# Side-chain substitutions in a minibinder against a Streptomyces CHRD domain-containing protein

## The starting design

The starting design is a 73-residue, three-helix minibinder modelled against strands and neighbouring loops of a CHRD domain-containing protein from Streptomyces. All structures and binding outcomes here come from computation, not measurement.

Target sequence: MIFGPRVGPVMLSIMQGVLMIKARLKASVAALAATVLFTGLSAGEAMAVPNSTKTFSLSGTYQGHTGYTEGYLYFYNRSVGITGTVKSNTTGCVQVVIAVHAGGRETDHQTRTACGRGTGTSTGFNYTASADIPGGADEVEINLAGLDGRGQIDAVITGGRYRP

Starting binder: QINPFHIWLLLQLAKGFIDKNIDIIENKKSDKKAKEKLKKELKKKFKEAKKNSGLITEEEIEIALKIATEIID

Here is the predicted structure of the unmutated complex.
């Protein structure tokens, strides 16, 4: 038994519930946190002239996770163009998590993951996030996270916020 | 004010932590002290995430901890 010799009665009570609940609680915690990458429903504005442009460059090492993300934010009237790259500098993975806020609430978030330290293991991104309210986006938040071997967020390495 | 994205991020961190410690959490023979230690460790991970991110608030940590510690218990 992978759980070791202590799986007796605790396993019976908690394991019956928690093995089903363990799979379900893992899905449940993931479901509380998941969902949706609001992918694909962002019909960003085409290549208009942005009202402002910001650069981001976030890097660091924390708890054995090392990597960076860098790129550009193009703030349009009701959308944000987001282009850049994320790269792990270890054999493991890092993930950039990008959230767009407008009117005091999140209007989009996406993640991109890169693994391995070799040349060509970076992940590029270029997309338009919705901020479809009067005034458009008021903030973009970018976090760089290290992932564990199961692909789950293990630590936040660094973050930043960017305003038009 | 509460940013649901920050709650989501903290709960992703909690999910990874719970998965790593599932043997202790599932084990009925684990005493209350072992589970309290896990809760303290998770709180520490949330505070470190706040420090490194610079965006997360203490209020958001309290909400995410309440959710995650119910799972640990």
């Amino acid at each position: 038994m992978i759980f070791g010799p202590r799986v007796g009665p605790v396993m019976l009570s908690i394991m019956q519930g928690v093995l089903m609940i363990k799979a379900r609680l893992k899905a449940s915690v993931a479901a509380l946190a998941a969902t949706v990458l609001f992918t694909g429903l962002s019909a960003g504005e085409a290549m208009a002239v942005p009202n402002s442009t910001k650069t981001f460059s976030l890097s660091g090492t924390y708890q054995g996770h090392t990597g960076y993300t860098e790129g550009y934010l193009y703030f349009y009237n009701r959308s944000v163009g987001i282009t850049g790259t994320v790269k792990s500098n270890t054999t493991g993975c890092v993930q950039v998590v990008i959230a767009v806020h407008a009117g005091g609430r999140e209007t989009d978030h996406q993640t991109r993951t890169a693994c391995g330290r070799g040349t060509g293991t970076s992940t590029g991104f270029n997309y338009t996030a919705s901020a479809d309210i009067p005034g458009g986006a008021d903030e973009v938040e970018i976090n760089l996270a290290g992932l564990d071997g199961r692909g789950q967020i293990d630590a936040v390495i660094t973050g930043g916020r960017y305003r038009p | 004010q509460i940013n649901p994205f920050h709650i989501w991020l903290l709960l992703q961190l909690a999910k990874g932590f719970i998965d790593k410690n599932i043997d202790i959490i599932e084990n009925k023979k684990s005493d209350k002290k072992a589970k309290e230690k896990l809760k303290k460790e998770l709180k520490k991970k949330f505070k470190e995430a706040k420090k490194n991110s610079g965006l997360i608030t203490e209020e958001e940590i309290e909400i995410a901890l309440k959710i995650a510690t119910e799972i640990i218990d």

On binder helix 1, F5 lies against target V97, A99, E106 and H109, and H6 hydrogen-bonds to target E141. Binder W8, L9, Q12 and L13 add packing, while K15, G16 and D19 hydrogen-bond to target loop residue Q152. Binder K20 and K45 form salt bridges with target D154. From helix 2, E48 reaches target Y62, and A49 and N52 meet target V156.

Each candidate is built from the best design so far, called the parent, and compared with it.

## E48N and T69S

The E48N/T69S variant gains predicted affinity. On helix 2, N48 keeps the glutamate's hydrogen bond and packing with target Y62, using a shorter, neutral side chain. Position 69, on helix 3, has no stable target contact. The pose shifts, but the contacts do not explain the gain. This candidate becomes the parent.

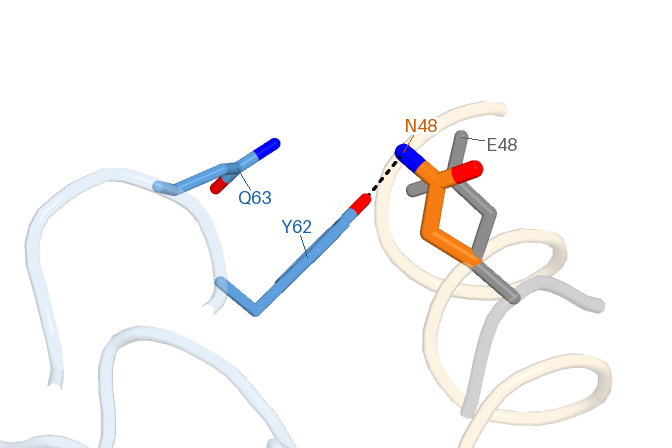
E48N beside target Y62 and Q63, with the old side chain gray, the new one orange and target residues blue. Each close-up shows one of several predicted models, with close polar atoms joined by dashes; the text counts only contacts that most of the models share.

## A14D and D19Y

With A14D and D19Y, the modelled binder appears to bind much less tightly. Y19 gives up the aspartate's hydrogen bond to target Q152 and rests against target R150 in a shifted pose. Position 14 makes no lasting target contact, but aspartate there could destabilize helix 1. The parent stays.

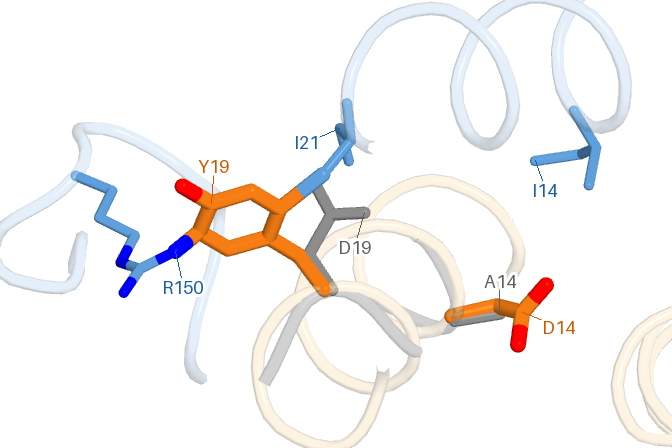
D19Y and A14D with target I14, I21 and R150, the old binder overlaid on the new pose.

## N3S and L55I

For the N3S/L55I variant, predicted binding deteriorates. Both positions lie in binder loops. N3 grazes target H101 and E141, and S3 grazes only H101. I55 packs against target E141 and R161 as leucine does, so the contacts offer little explanation, although branching near the backbone may suit this loop poorly. Neither substitution is kept.

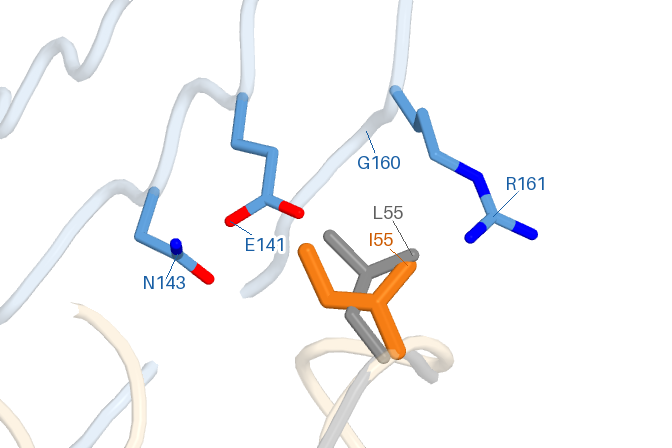
L55I among target E141, N143, G160 and R161.

## W8F and D19P

W8F with D19P is predicted to reduce affinity sharply. The smaller F8 loses tryptophan's packing against target V97 and H109. P19 exchanges target Q152 for R150 and, lacking a backbone NH, probably distorts helix 1. The pose shifts and binder K20 gains a salt bridge to target D148, which evidently does not compensate. The parent stays.

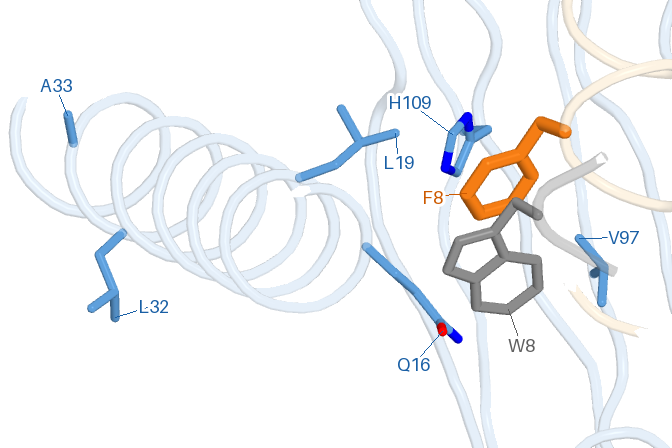
W8F with target V97, H109 and nearby residues.

## L9K and L11A

If L9K and L11A were made, binding would be expected to suffer severely. In the parent, L9 packs against target N143 and V156, while L11 only brushes target L32. The candidate yields no reliable pose, so its contacts are unknown. The cost of burying a lysine charge at position 9 is a plausible cause. Both substitutions are dropped.

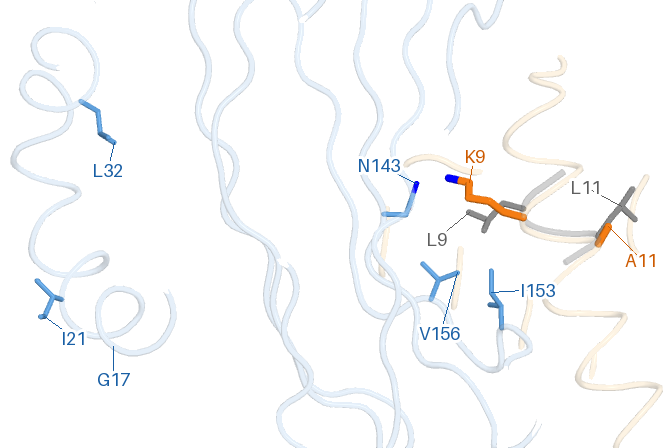
L9K and L11A with target L32, N143, I153 and V156.

## I2V and L13M

The I2V/L13M variant roughly keeps its predicted affinity. Position 2 has no stable target contact. On helix 1, L13 packs against target I153, D154 and A155, whereas M13 retains only I153. A flexible nonpolar side chain seems an adequate replacement, but the parent stays.

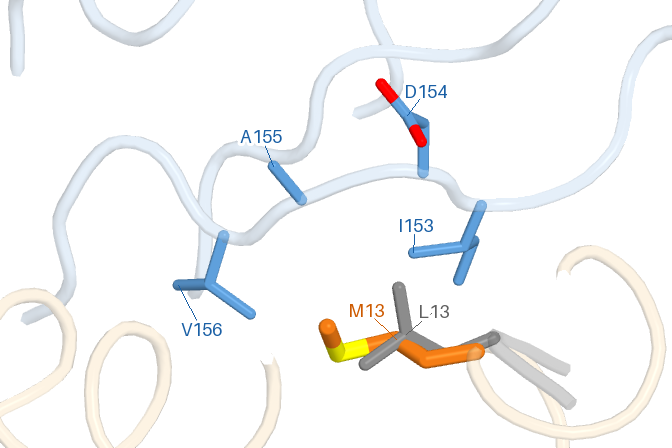
L13M beside target I153, D154, A155 and V156.

## Q12Y and D19Q

With Q12Y and D19Q, the modelled binder appears to bind far less tightly. Y12 keeps glutamine's contact with target I153 but loses target L32. Q19 merely skims target R150 and Q152, without the aspartate's hydrogen bond. The pose shifts, perhaps to accommodate the bulky ring, though either substitution could be responsible. Neither is kept.

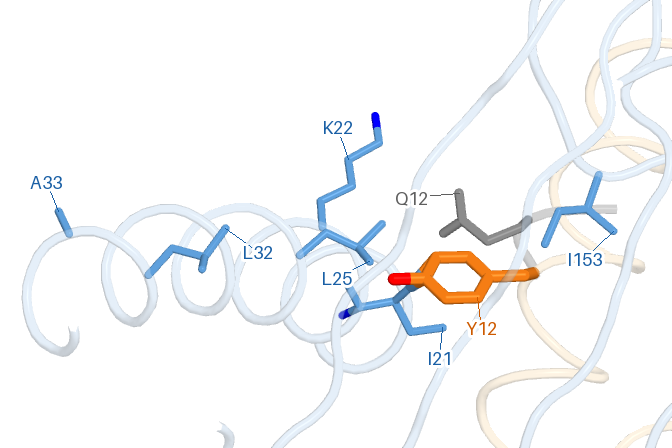
Q12Y with target L32, I153 and nearby residues.

## L11Q and D19E

For the L11Q/D19E variant, predicted binding persists essentially unchanged. Q11 loses a marginal contact with target L32. The longer E19 trades the hydrogen bond to target Q152 for a salt bridge with target R150, apparently an even exchange. The parent stays.

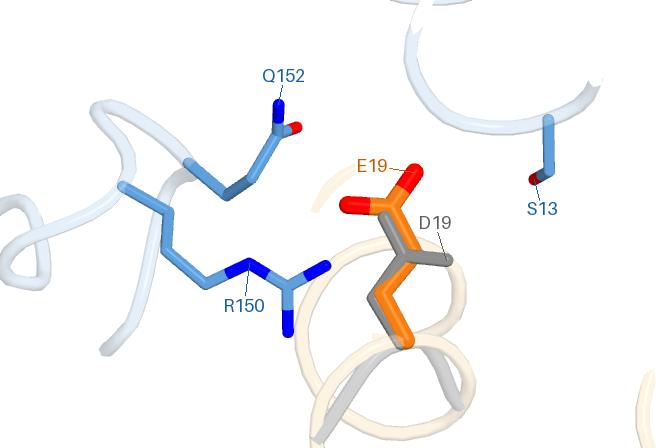
D19E with target S13, R150 and Q152, the old binder overlaid on the new pose.

## H6Y and L11F

H6Y with L11F is predicted to roughly preserve affinity. Y6 still packs against target E141, but its hydrogen bond goes to target N143 instead. F11 makes no stable target contact. Position 11 thus accepts both polar and aromatic residues, which points toward L9K in the earlier L9K/L11A loss. The parent stays.

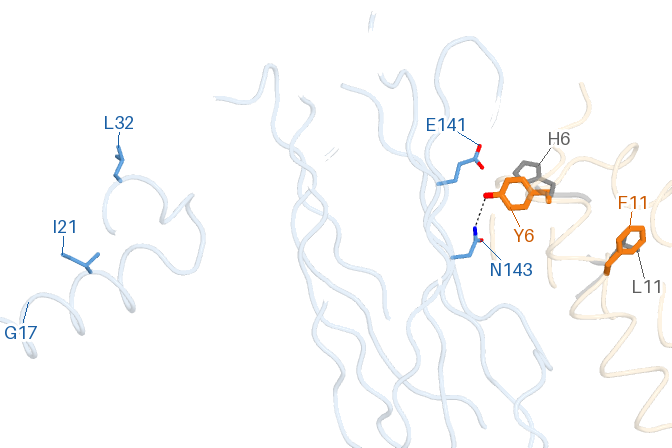
L11F and H6Y with target L32, E141 and N143.

## H6N and K45H

If H6N and K45H were made, binding would be expected to weaken. The small N6 loses histidine's hydrogen bond and hardly reaches target E141. On helix 2, H45 keeps the hydrogen bond to the backbone of target D154 but, being shorter and largely neutral, loses lysine's salt bridge. Either change could matter, and neither is kept.

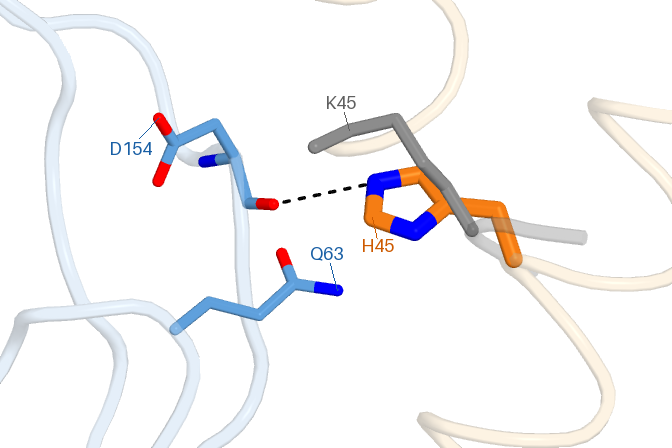
K45H beside target Q63 and D154.

## E26W and L55Y

The E26W/L55Y variant keeps about the same predicted affinity. W26 loses the glutamate's faint contact with target K26. Y55 packs against target G160 and R161 rather than E141 and R161, and binder S53 loses its hydrogen bond to target N143. The site seems to have room for a ring, without benefit. The parent stays.

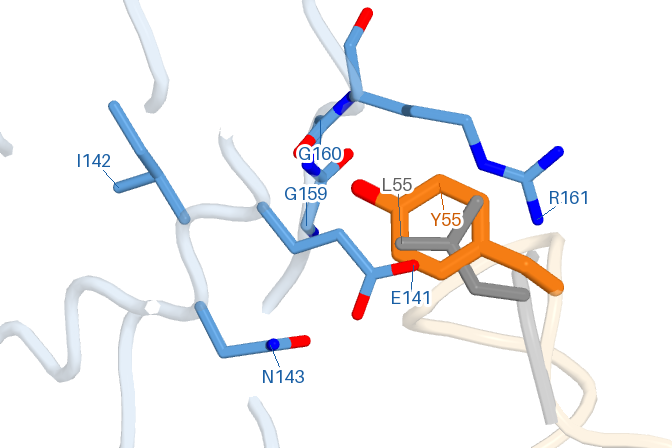
L55Y among target E141, N143, G160 and R161.

## I22E and E26D

With I22E and E26D, the modelled binder appears to bind about as tightly. E22 comes just within reach of target R150, which isoleucine does not, while D26 loses touch with target K26. This end of helix 1 seems peripheral to the interface. The parent stays.

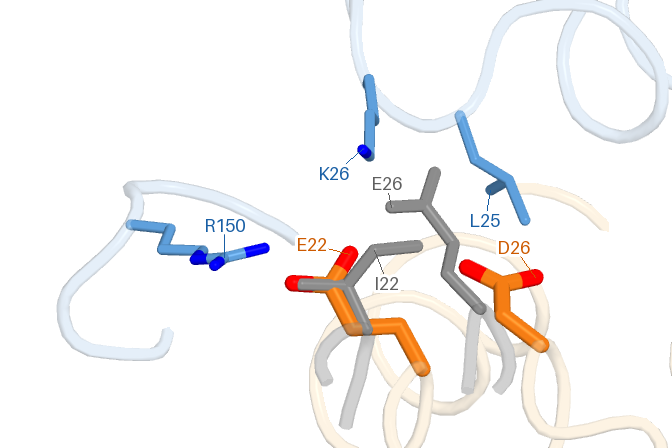
E26D and I22E with target L25, K26 and R150.

## A49I and L55T

For the A49I/L55T variant, predicted binding deteriorates. I49 meets target V156 as alanine does, while the smaller T55 keeps target R161 but loses E141. Binder L9 also loses target V156, and Q12 and L13 lose target I153. The added bulk at position 49 may prop helix 1 away from the target. Both substitutions are dropped.

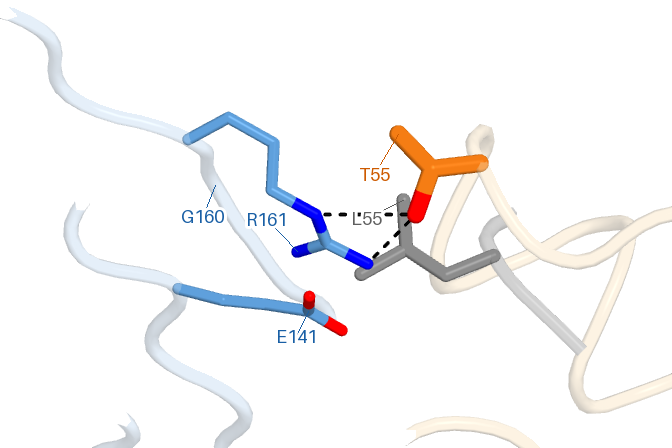
L55T beside target E141, G160 and R161.

## H6M and D19L

H6M with D19L is predicted to enhance affinity greatly. M6 packs against target E141 and L19 against target Q152, each without its predecessor's hydrogen bond. In the shifted pose, binder L55 gains target G160, while F5 and L55 lose target E141. Nonpolar, helix-favoring side chains may cover these polar residues at a lower cost in shedding water, but their separate contributions are unresolved. This candidate becomes the parent.

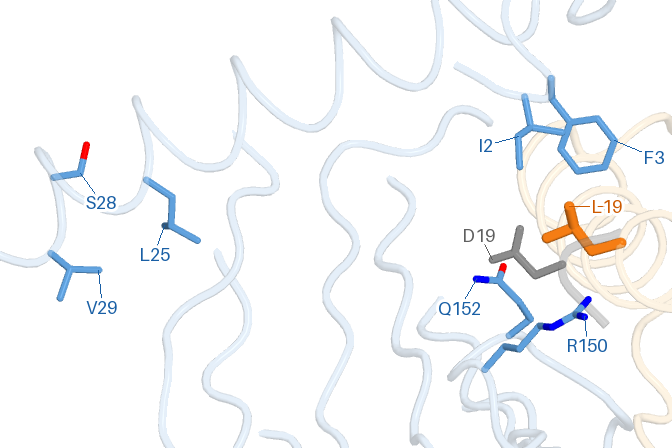
D19L with target R150, Q152 and nearby residues.

## L9Y and L55E

If L9Y and L55E were made, binding would be expected to weaken greatly. Y9 extends leucine's contact with target N143 to V97, I153 and V156, but the pose shifts and binder W8 loses target V97, suggesting crowding. E55 forms a salt bridge with target R161 yet loses G160, and may be repelled by nearby target E141. The parent stays.

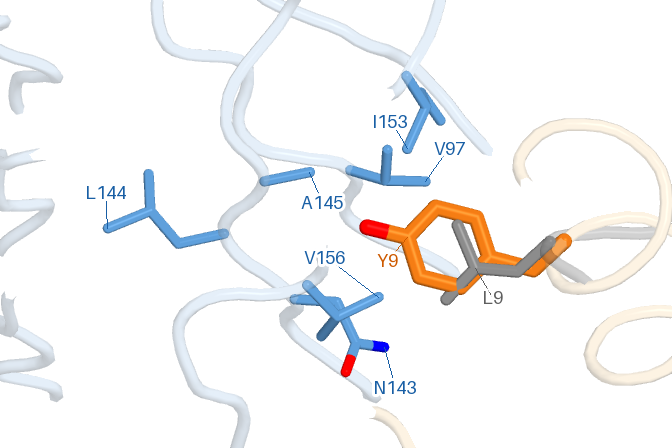
L9Y among target V97, N143, I153 and V156.

## G16N and N48F

The G16N/N48F variant loses predicted affinity. Where glycine only skims the target loop, N16 hydrogen-bonds to target D148, R150, D154 and the I153 backbone. However, the pose shifts, binder L19 leaves target Q152, and binder K45 loses its salt bridge. F48 packs against target Y62 but cannot keep the hydrogen bond. The new bonds apparently do not offset these losses, and neither substitution is kept.

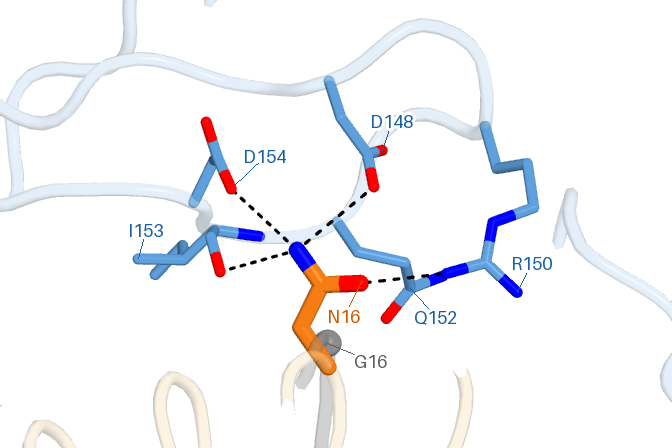
G16N among target D148, R150, Q152, I153 and D154.

## P4L and I61V

With P4L and I61V, the modelled binder appears to bind more tightly. Neither position, on helices 1 and 3 respectively, has a stable target contact before or after. As the pose shifts, binder L55 regains target E141, while W8 loses target V97 and N52 loses target I157. The effect is presumably indirect, perhaps through helix geometry. This candidate becomes the parent.

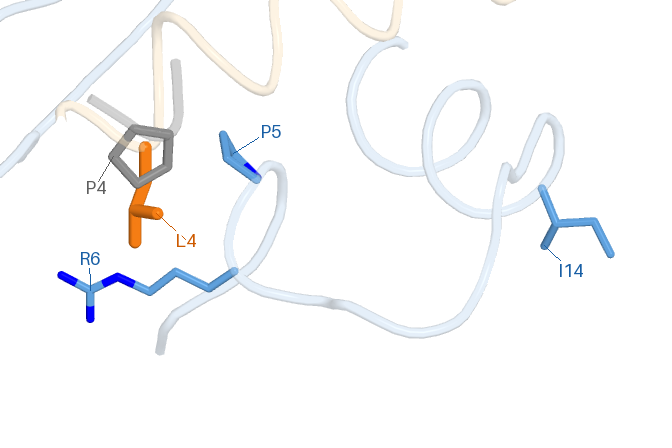
P4L with target P5, R6 and I14.

## M6F and N48Q

For the M6F/N48Q variant, predicted binding deteriorates. F6 packs against target E141 like methionine, Q48 keeps asparagine's hydrogen bond and packing with target Y62, and binder W8 regains target V97. The contacts leave the loss unexplained. The parent stays.

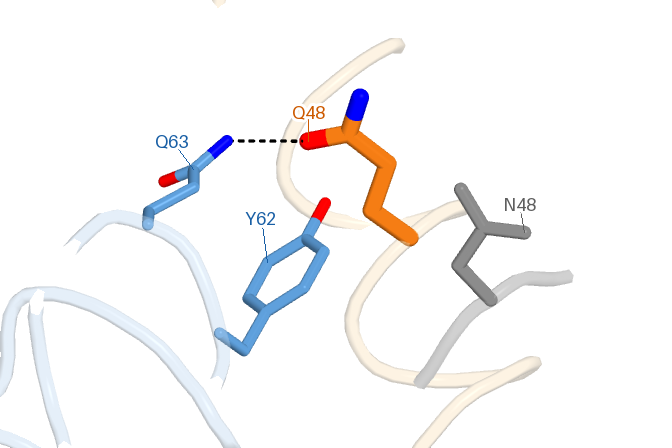
N48Q beside target Y62 and Q63.

## The final design

The best design carries P4L, H6M, D19L, E48N, I61V and T69S. It has a confidently modelled interface and is predicted to bind far more tightly than the start.

Final binder: QINLFMIWLLLQLAKGFILKNIDIIENKKSDKKAKEKLKKELKKKFKNAKKNSGLITEEEVEIALKIASEIID

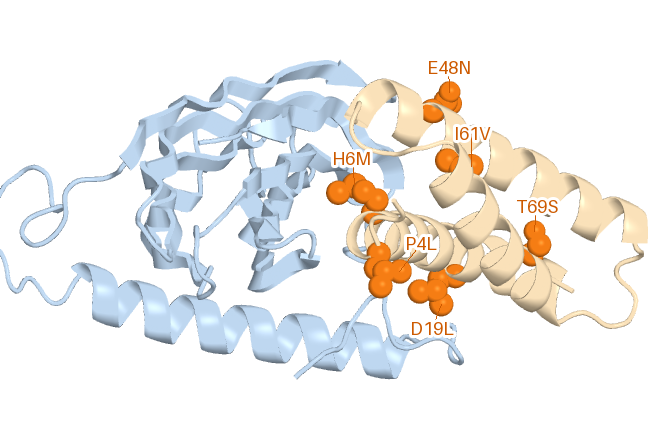
The final complex, with the target pale blue, the binder pale orange and side chains differing from the start as orange spheres.

## What the target wants from a binder

The predictions favor nonpolar side chains along binder helix 1: F5 over target V97, A99, E106 and H109, M6 against target E141, L9 against target N143, leucine or methionine at 13 against target I153, and L19 against target Q152. Binder L55 covers target E141, G160 and R161, and tyrosine is tolerated there.

The favored design also keeps polar anchors. Binder K20 and K45 pair with target D154, while N3, K15, N48, N52 and S53 hydrogen-bond to target E141, Q152, Y62, the V156 backbone and N143, respectively. Small residues appear to suit binder positions 16 and 49, while 11, 22 and 26 seem permissive.

The predictions disfavor candidates with lysine or tyrosine at 9, histidine at 45, proline, tyrosine or glutamine at 19, or isoleucine, threonine or glutamate at 55. Because the substitutions come in pairs, these preferences remain inferences. Overall, the models suggest that fit matters more than added contacts, particularly when a new contact displaces its neighbours.